Substitutions in a nanobody against an Aeromonas protein

The target was a type I secretion C-terminal target domain-containing protein from Aeromonas.

Target sequence: MTGGGESDSFKWLAGDADGSIDTITDFTLGDTNNGGDVLDLSDLLVGVPAVGNNEDLAAVLDNYLQFNTTTKTLTIDPAGAGGSPELTIQFQNSLDLASLGSNQEIIKHLLDDGNLKVDP

Starting nanobody, numbered sequentially along the chain: QVQLVESGGALVQPGGSLRLSCAASGRTISSFNMRWYRQAPGKEREWVAYISSSGSYTLYEDSVKGRFTISRDDARNTVYLQMNSLKPEDTAVYYCAATLDNPENNERYWGQGTQVTVSS

This is the structural model for those sequences.
């Protein structure tokens, strides 16, 4: 699907991080104006500080959000500090996340393109 | 595996200074982004400071900017938090955290914490 496809939003609520694994069968990367999808974590994450740009926000989120490009998973620690139940999102389609760089660079790229929403 | 052990927490008077250390063992920290968190009684754990694996990028939570300095000494496998102009609201258990700067292998580690108390 090329540009003009509709962007989908996948949203999690407070308390959804209970050790479960949620599966997304087809997630589209890229600019949400061109059909990129959104992971909406704004109600799930706790204590994310306000920072003024996406590079700084990605550095903060690196402890909250851990992509694994081999298993195609995103593991979410809602408080970013350990000791809480986590949520794992399993992607079933091929996402070329490894080409984006480190975990922090992946997070920044997704923030920049709108594929990741962490604020209300 | 990496073990993180914090030290240097103490009782200090307002306006005082304290240097925390986070000694790592098991592996070198050279490939890890490093963080300090803190948790005050009855509050959620909150991020305080960040230093990239290269040491070239640092970031601070607004309330500690200009007072706290994070640094790393990879030869000693140790991360530091220099805390100056301490205030009663800085009272907390301080935790060190490490995340691997490699998205193909999700590795996160936390220390057990060191107590800092700022009071007269």

All structures and binding outcomes here are computer predictions, not measurements.

The first candidate made the substitutions N33H, L59Q and R108K in the starting nanobody, its parent. There, N33 hydrogen-bonded to target D62, L59 lay against target D56, and R108 touched target Q66 and formed a salt bridge with target E86. For this binder, the changes were predicted to hinder binding severely. No reliable pose emerged, so although lysine kept the positive charge, none of the substitutions could be cleared or blamed.

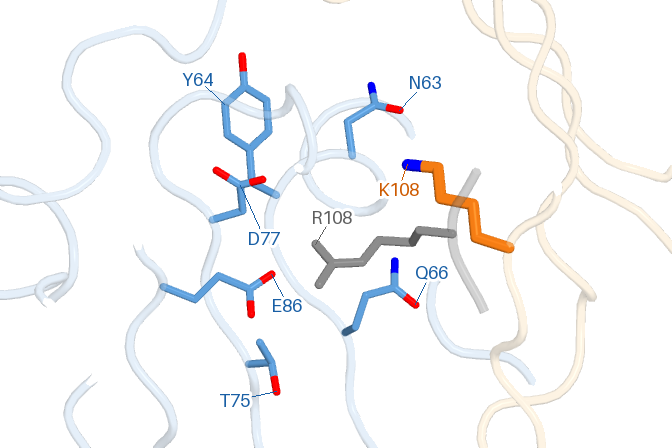
R108K near target Q66 and E86, with the old side chain gray, the new one orange and target residues blue. Each close-up shows one of several predicted models, with close polar atoms joined by dashes; the text counts only contacts that most of the models share.

The next candidate combined R35V, Y57N and L59N. Binder R35 formed a salt bridge with target D62 and hydrogen bonds with target N63 and the A59 backbone. Y57 hydrogen-bonded to target D56, which L59 also touched. Predicted affinity fell far below the parent's. The complex was left uncertain, plausibly because valine cannot replace arginine's polar bonds and asparagine lacks tyrosine's reach.

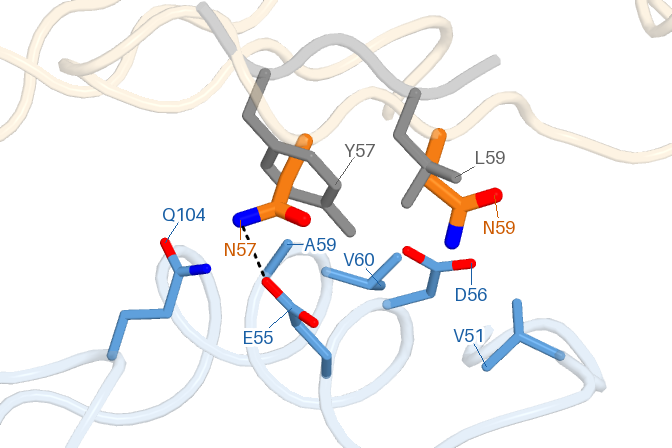
Y57N and L59N near target E55, D56 and A59.

L59K, N106V and R108H altered the leucine beside target D56, an asparagine bonded to the backbone of target Q66, and the arginine paired with target E86. The computed effect on binding was strongly unfavorable. No dependable pose showed whether lysine reached D56; any such attraction may have been outweighed by the changes in the binder's CDR3 loop.

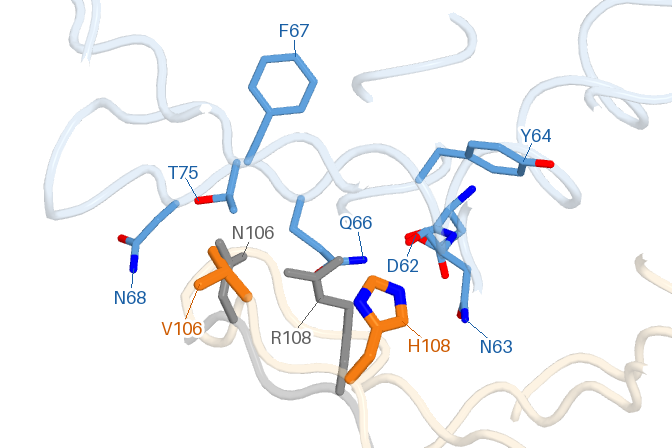
R108H and N106V on the parent's pose, near target Q66 and N68.

Y57Q, D101Y and N106H replaced the hydrogen-bonding partners of target D56 and Q66, along with an aspartate that only grazed target S102. Placed in the parent, they shifted predicted binding sharply for the worse. New contacts could not be assigned, but disruption of those hydrogen bonds was a possible cause.

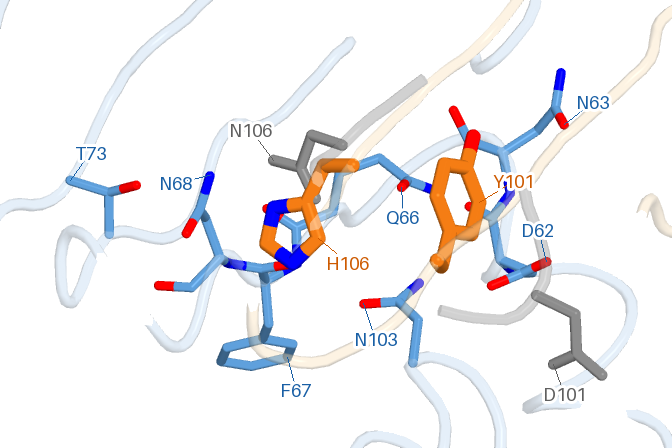
D101Y and N106H on the parent's pose, near target Q66, N68 and N103.

Y57N and D101L again changed the tyrosine that met target D56 and A59 and the aspartate near target S102. The pair greatly weakened the modelled interaction and gave no trustworthy pose. Since binder D101 had contributed little contact, shortening residue 57 was the simpler explanation, although an effect on CDR3 shape remained possible.

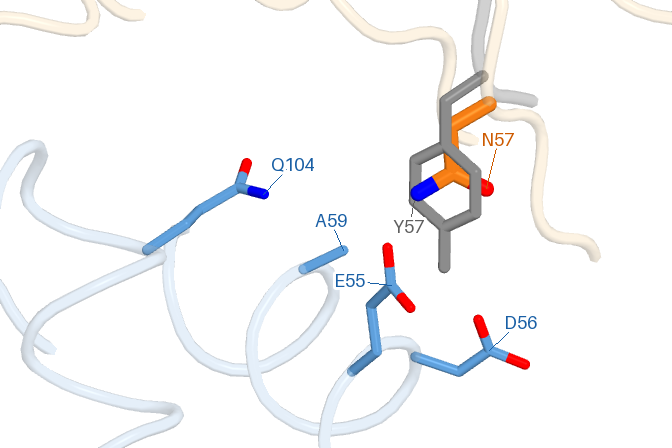
Y57N near target D56 and A59.

R35H and R108L removed the arginines paired with target D62 and E86. For predicted binding this was likely a wash, and the parent was retained. The nanobody sat differently, however: both new residues touched target G47, and H35 hydrogen-bonded to its backbone. The tie therefore said little about whether the original pose could spare its arginines.

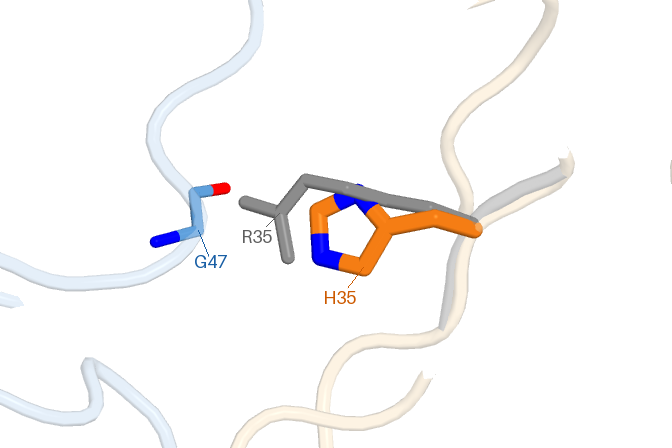
R35H near target G47, with the parent laid onto the candidate's pose.

L59Y and R108N changed the leucine against target D56 and the arginine against target Q66 and E86. In this binder they were expected to impair binding heavily. No clear pose was found; crowding by the ring or loss of the salt bridge could have been responsible.

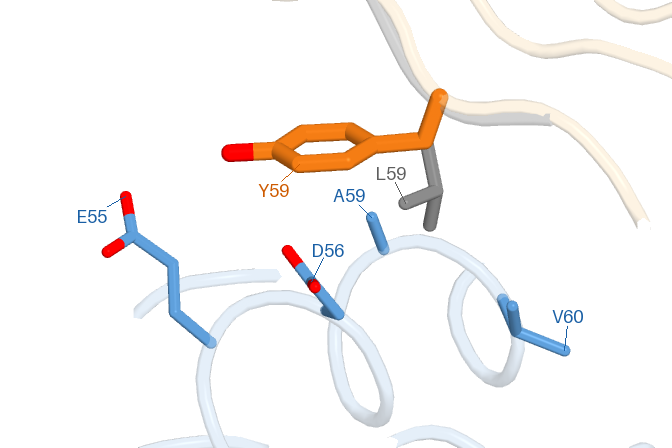
L59Y on the parent's pose, near target D56, A59 and V60.

N33L and E104Y replaced the asparagine bonded to target D62 and a glutamate that skimmed target N68, T69, T70 and A98. Predicted affinity decreased relative to the parent. The pose was unresolved, but leucine's side chain cannot hydrogen-bond to a carboxylate, which may have contributed.

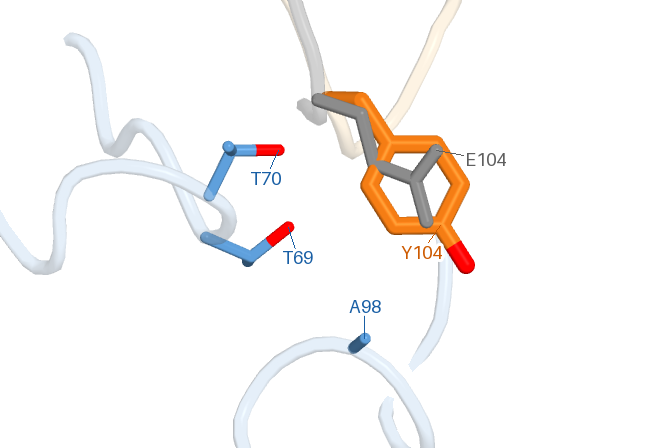
E104Y on the parent's pose, near target T69, T70 and A98.

N33D and Y57K put charges in place of the residues that hydrogen-bonded to target D62 and D56, respectively. The predicted effect was favorable, and this candidate became the parent. K57 formed a salt bridge with target D56, while binder T99 gained a hydrogen bond to target N63, and binder D101 one to the backbone of target N103. Some packing was lost, and binder D33 and D101 both sat near the like charge of target D62. The long, positive lysine seemed the likelier source of the gain, but it was not tested alone.

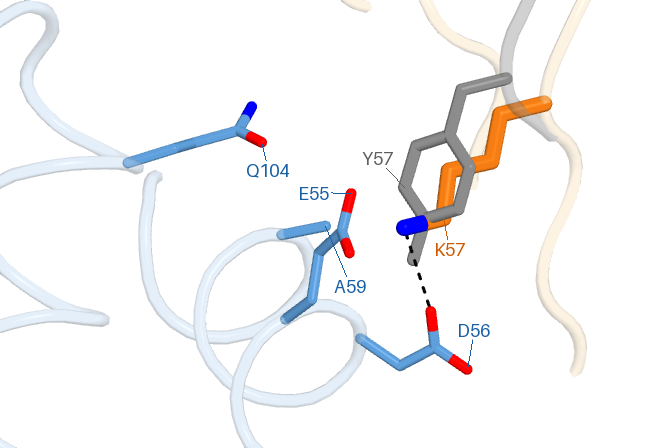
Y57K near target E55, D56 and A59.

In the new parent, Y50L, P103M and E104K changed a tyrosine resting on target A59, a proline against target S102, and the glutamate near target T69 and T70. Together they moved modelled binding in a strongly unfavorable direction. No pose could be trusted, perhaps because aromatic packing and proline's restraint on the loop were removed at once.

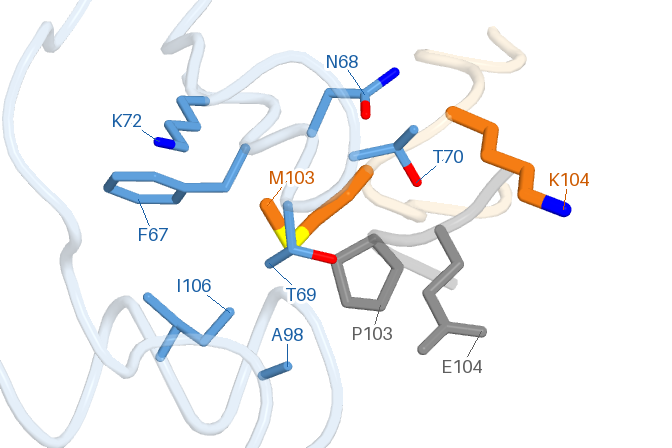
P103M and E104K on the parent's pose, near target T69, T70 and A98.

Y50V and E104T revisited the contact with target A59 and the faint one with target T69 and T70, leaving the proline intact. They substantially weakened the predicted interaction. The pose was again indeterminate, and because E104 had made so little contact, suspicion fell on the missing tyrosine ring.

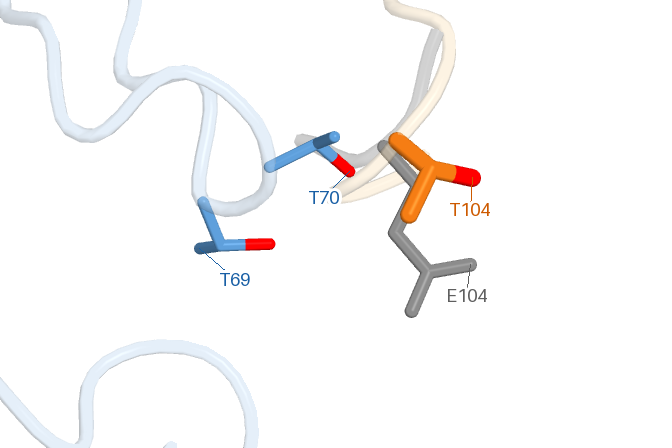
E104T near target T69 and T70.

R35Q, L59Y and T99Q altered the arginine bonded to the backbone of target A59, the leucine on target D56, and the threonine bonded to target N63. By prediction, this was likely a major setback. Without a credible pose the cause stayed open, though glutamine, while polar, has a different reach from either residue it replaced.

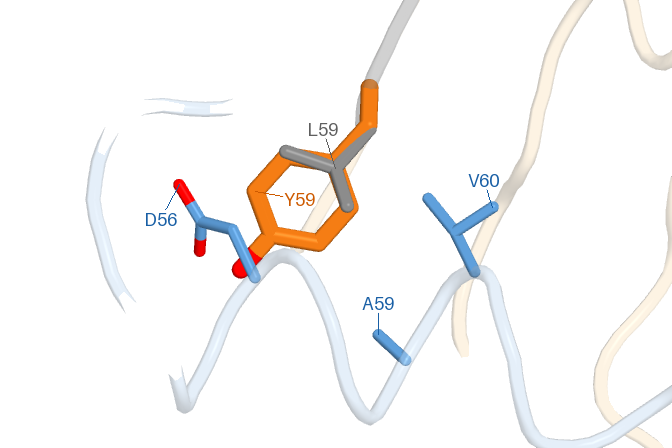
L59Y on the parent's pose, beside target D56 and V60.

E104Y, N105D and E107Q all lay in CDR3, where E104 brushed target T69 and T70 and the others made no lasting contact. For this binder they were predicted to help binding greatly, and the candidate became the parent. The pose shifted, and Y104 settled against target A98, while D105 and Q107 still lacked steady partners. Binder R35 gained packing with target D62 and a hydrogen bond to target Q104. Binder D33 no longer crowded the charge of D62, although binder Y37 lost its bond to the backbone of target G80.

An aromatic ring suits a small nonpolar neighbor such as alanine, but E104Y had also appeared in a losing candidate, alongside N33L. Any benefit from it probably depended on context, and the other substitutions may have helped reposition the loop.

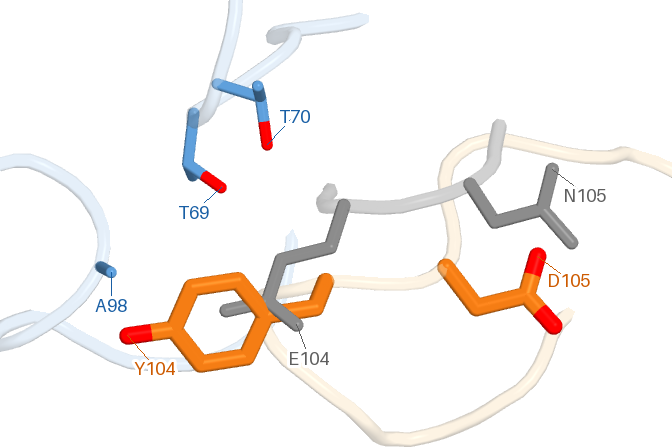
E104Y and N105D, shown with target T69, T70 and A98.

Y50V, L59I and Y104I came next. Y50 now lay against target A59 and hydrogen-bonded to target Q104, while L59 touched target D56 and Y104 touched target A98. Computed affinity dropped steeply from the parent's. I59 reached target D56 and V60, but V50 only grazed the surface and I104 had no stable contact. Binder R35 also traded its bond to target Q104 for one to target N63. The branched side chains were probably too short to replace the tyrosines.

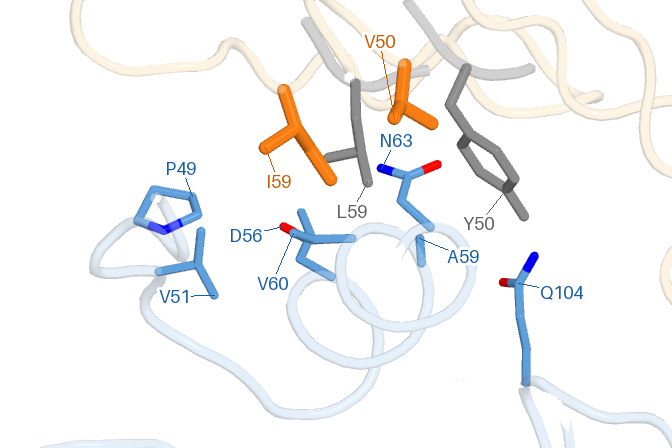
L59I and Y50V near target D56, A59, V60 and Q104.

R35L, P103N and N106Y changed the arginine bonded to target A59, D62 and Q104, the proline against target A98 and G101, and the asparagine on target N68. The predicted result was highly unfavorable, with no well-defined pose. Leucine would have left the carboxylate of D62 without a charged partner at position 35, a plausible part of the loss.

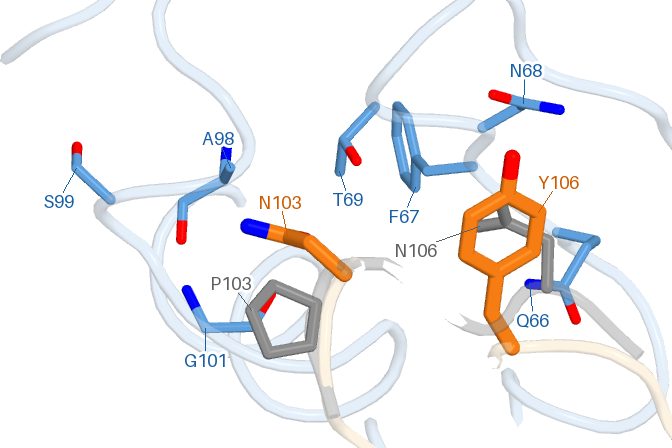
N106Y and P103N on the parent's pose, near target N68, A98 and G101.

R35H, P103M and N106V altered the same contacts, including the proline whose backbone bonded to target T69. Introduced into the parent, they shifted expected binding far downward. Unlike the earlier candidate containing R35H, this one found no convincing alternative pose, suggesting that tolerance of histidine depended on the surrounding sequence.

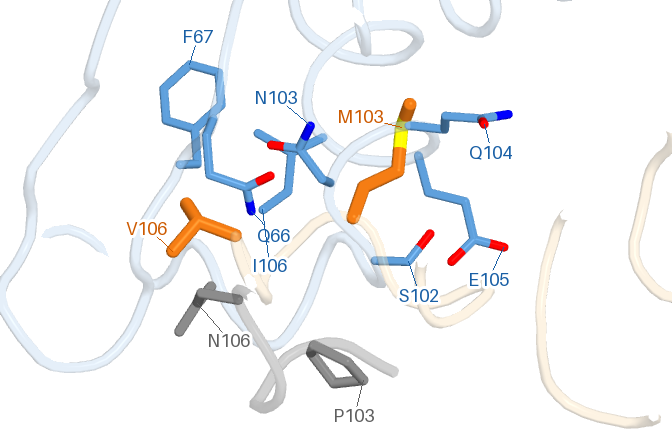
P103M and N106V on the parent's pose, near target Q66, F67 and S102.

R35Y and Y50R swapped the arginine paired with target D62 and the tyrosine against target A59 and Q104. The exchange severely weakened the computed interaction and left the pose uncertain. Composition was unchanged, so the placement of the charge and the ring apparently mattered.

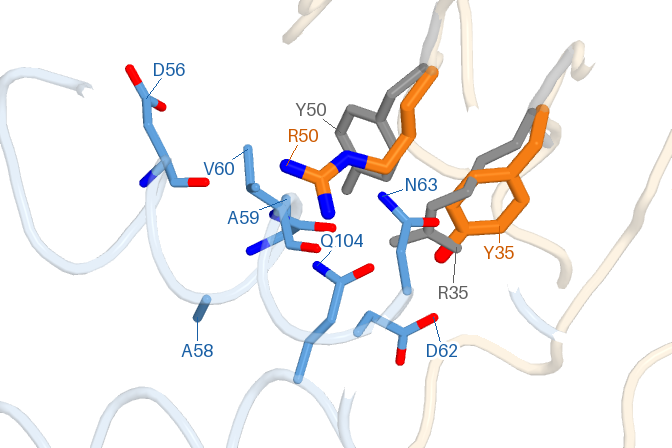
R35Y and Y50R on the parent's pose, near target A59, D62 and Q104.

D33N, L59F and R108A changed an aspartate scarcely touching target Q104, the leucine on target D56, and an arginine that now formed a salt bridge with target D62 and bonded to the backbones of target D62 and G82. This was likely a large setback for predicted binding. No reliable pose remained. Alanine could make none of arginine's side-chain bonds, though the other substitutions may have shared the blame.

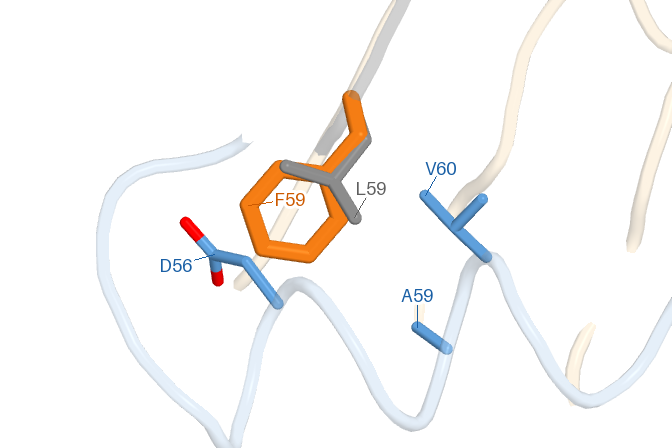
L59F on the parent's pose, near target D56, A59 and V60.

The best design overall carried N33D, Y57K, E104Y, N105D and E107Q. It had a confidently modelled interface and was predicted to bind far better than the starting nanobody.

Final sequence: QVQLVESGGALVQPGGSLRLSCAASGRTISSFDMRWYRQAPGKEREWVAYISSSGSKTLYEDSVKGRFTISRDDARNTVYLQMNSLKPEDTAVYYCAATLDNPYDNQRYWGQGTQVTVSS

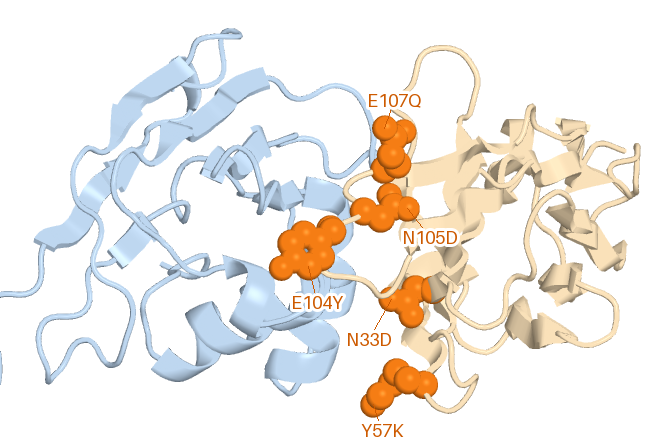
The final complex, with the target pale blue, the binder pale orange and the substituted side chains as orange spheres.

The predictions favored well-placed positive charges against the target's acidic helical residues: binder R35 and R108 at target D62, and binder K57 at target D56. Around them, they favored tyrosine at binder position 50 for target A59 and Q104, tyrosine at 104 for target A98, and leucine at 59 beside target D56. Binder P103 and N106 held CDR3 against target T69 and N68. The binder's framework residues Y37, R45, W47 and W110, which were never varied, covered target V60, N63, A81 and G82.

The predictions generally disfavored replacing either of the arginines at 35 and 108, shrinking the tyrosines to aliphatic residues, putting a neutral amide at 57, or changing L59, P103 or N106. Because every candidate carried several substitutions, these preferences were inferred from combinations and were not established for any position alone.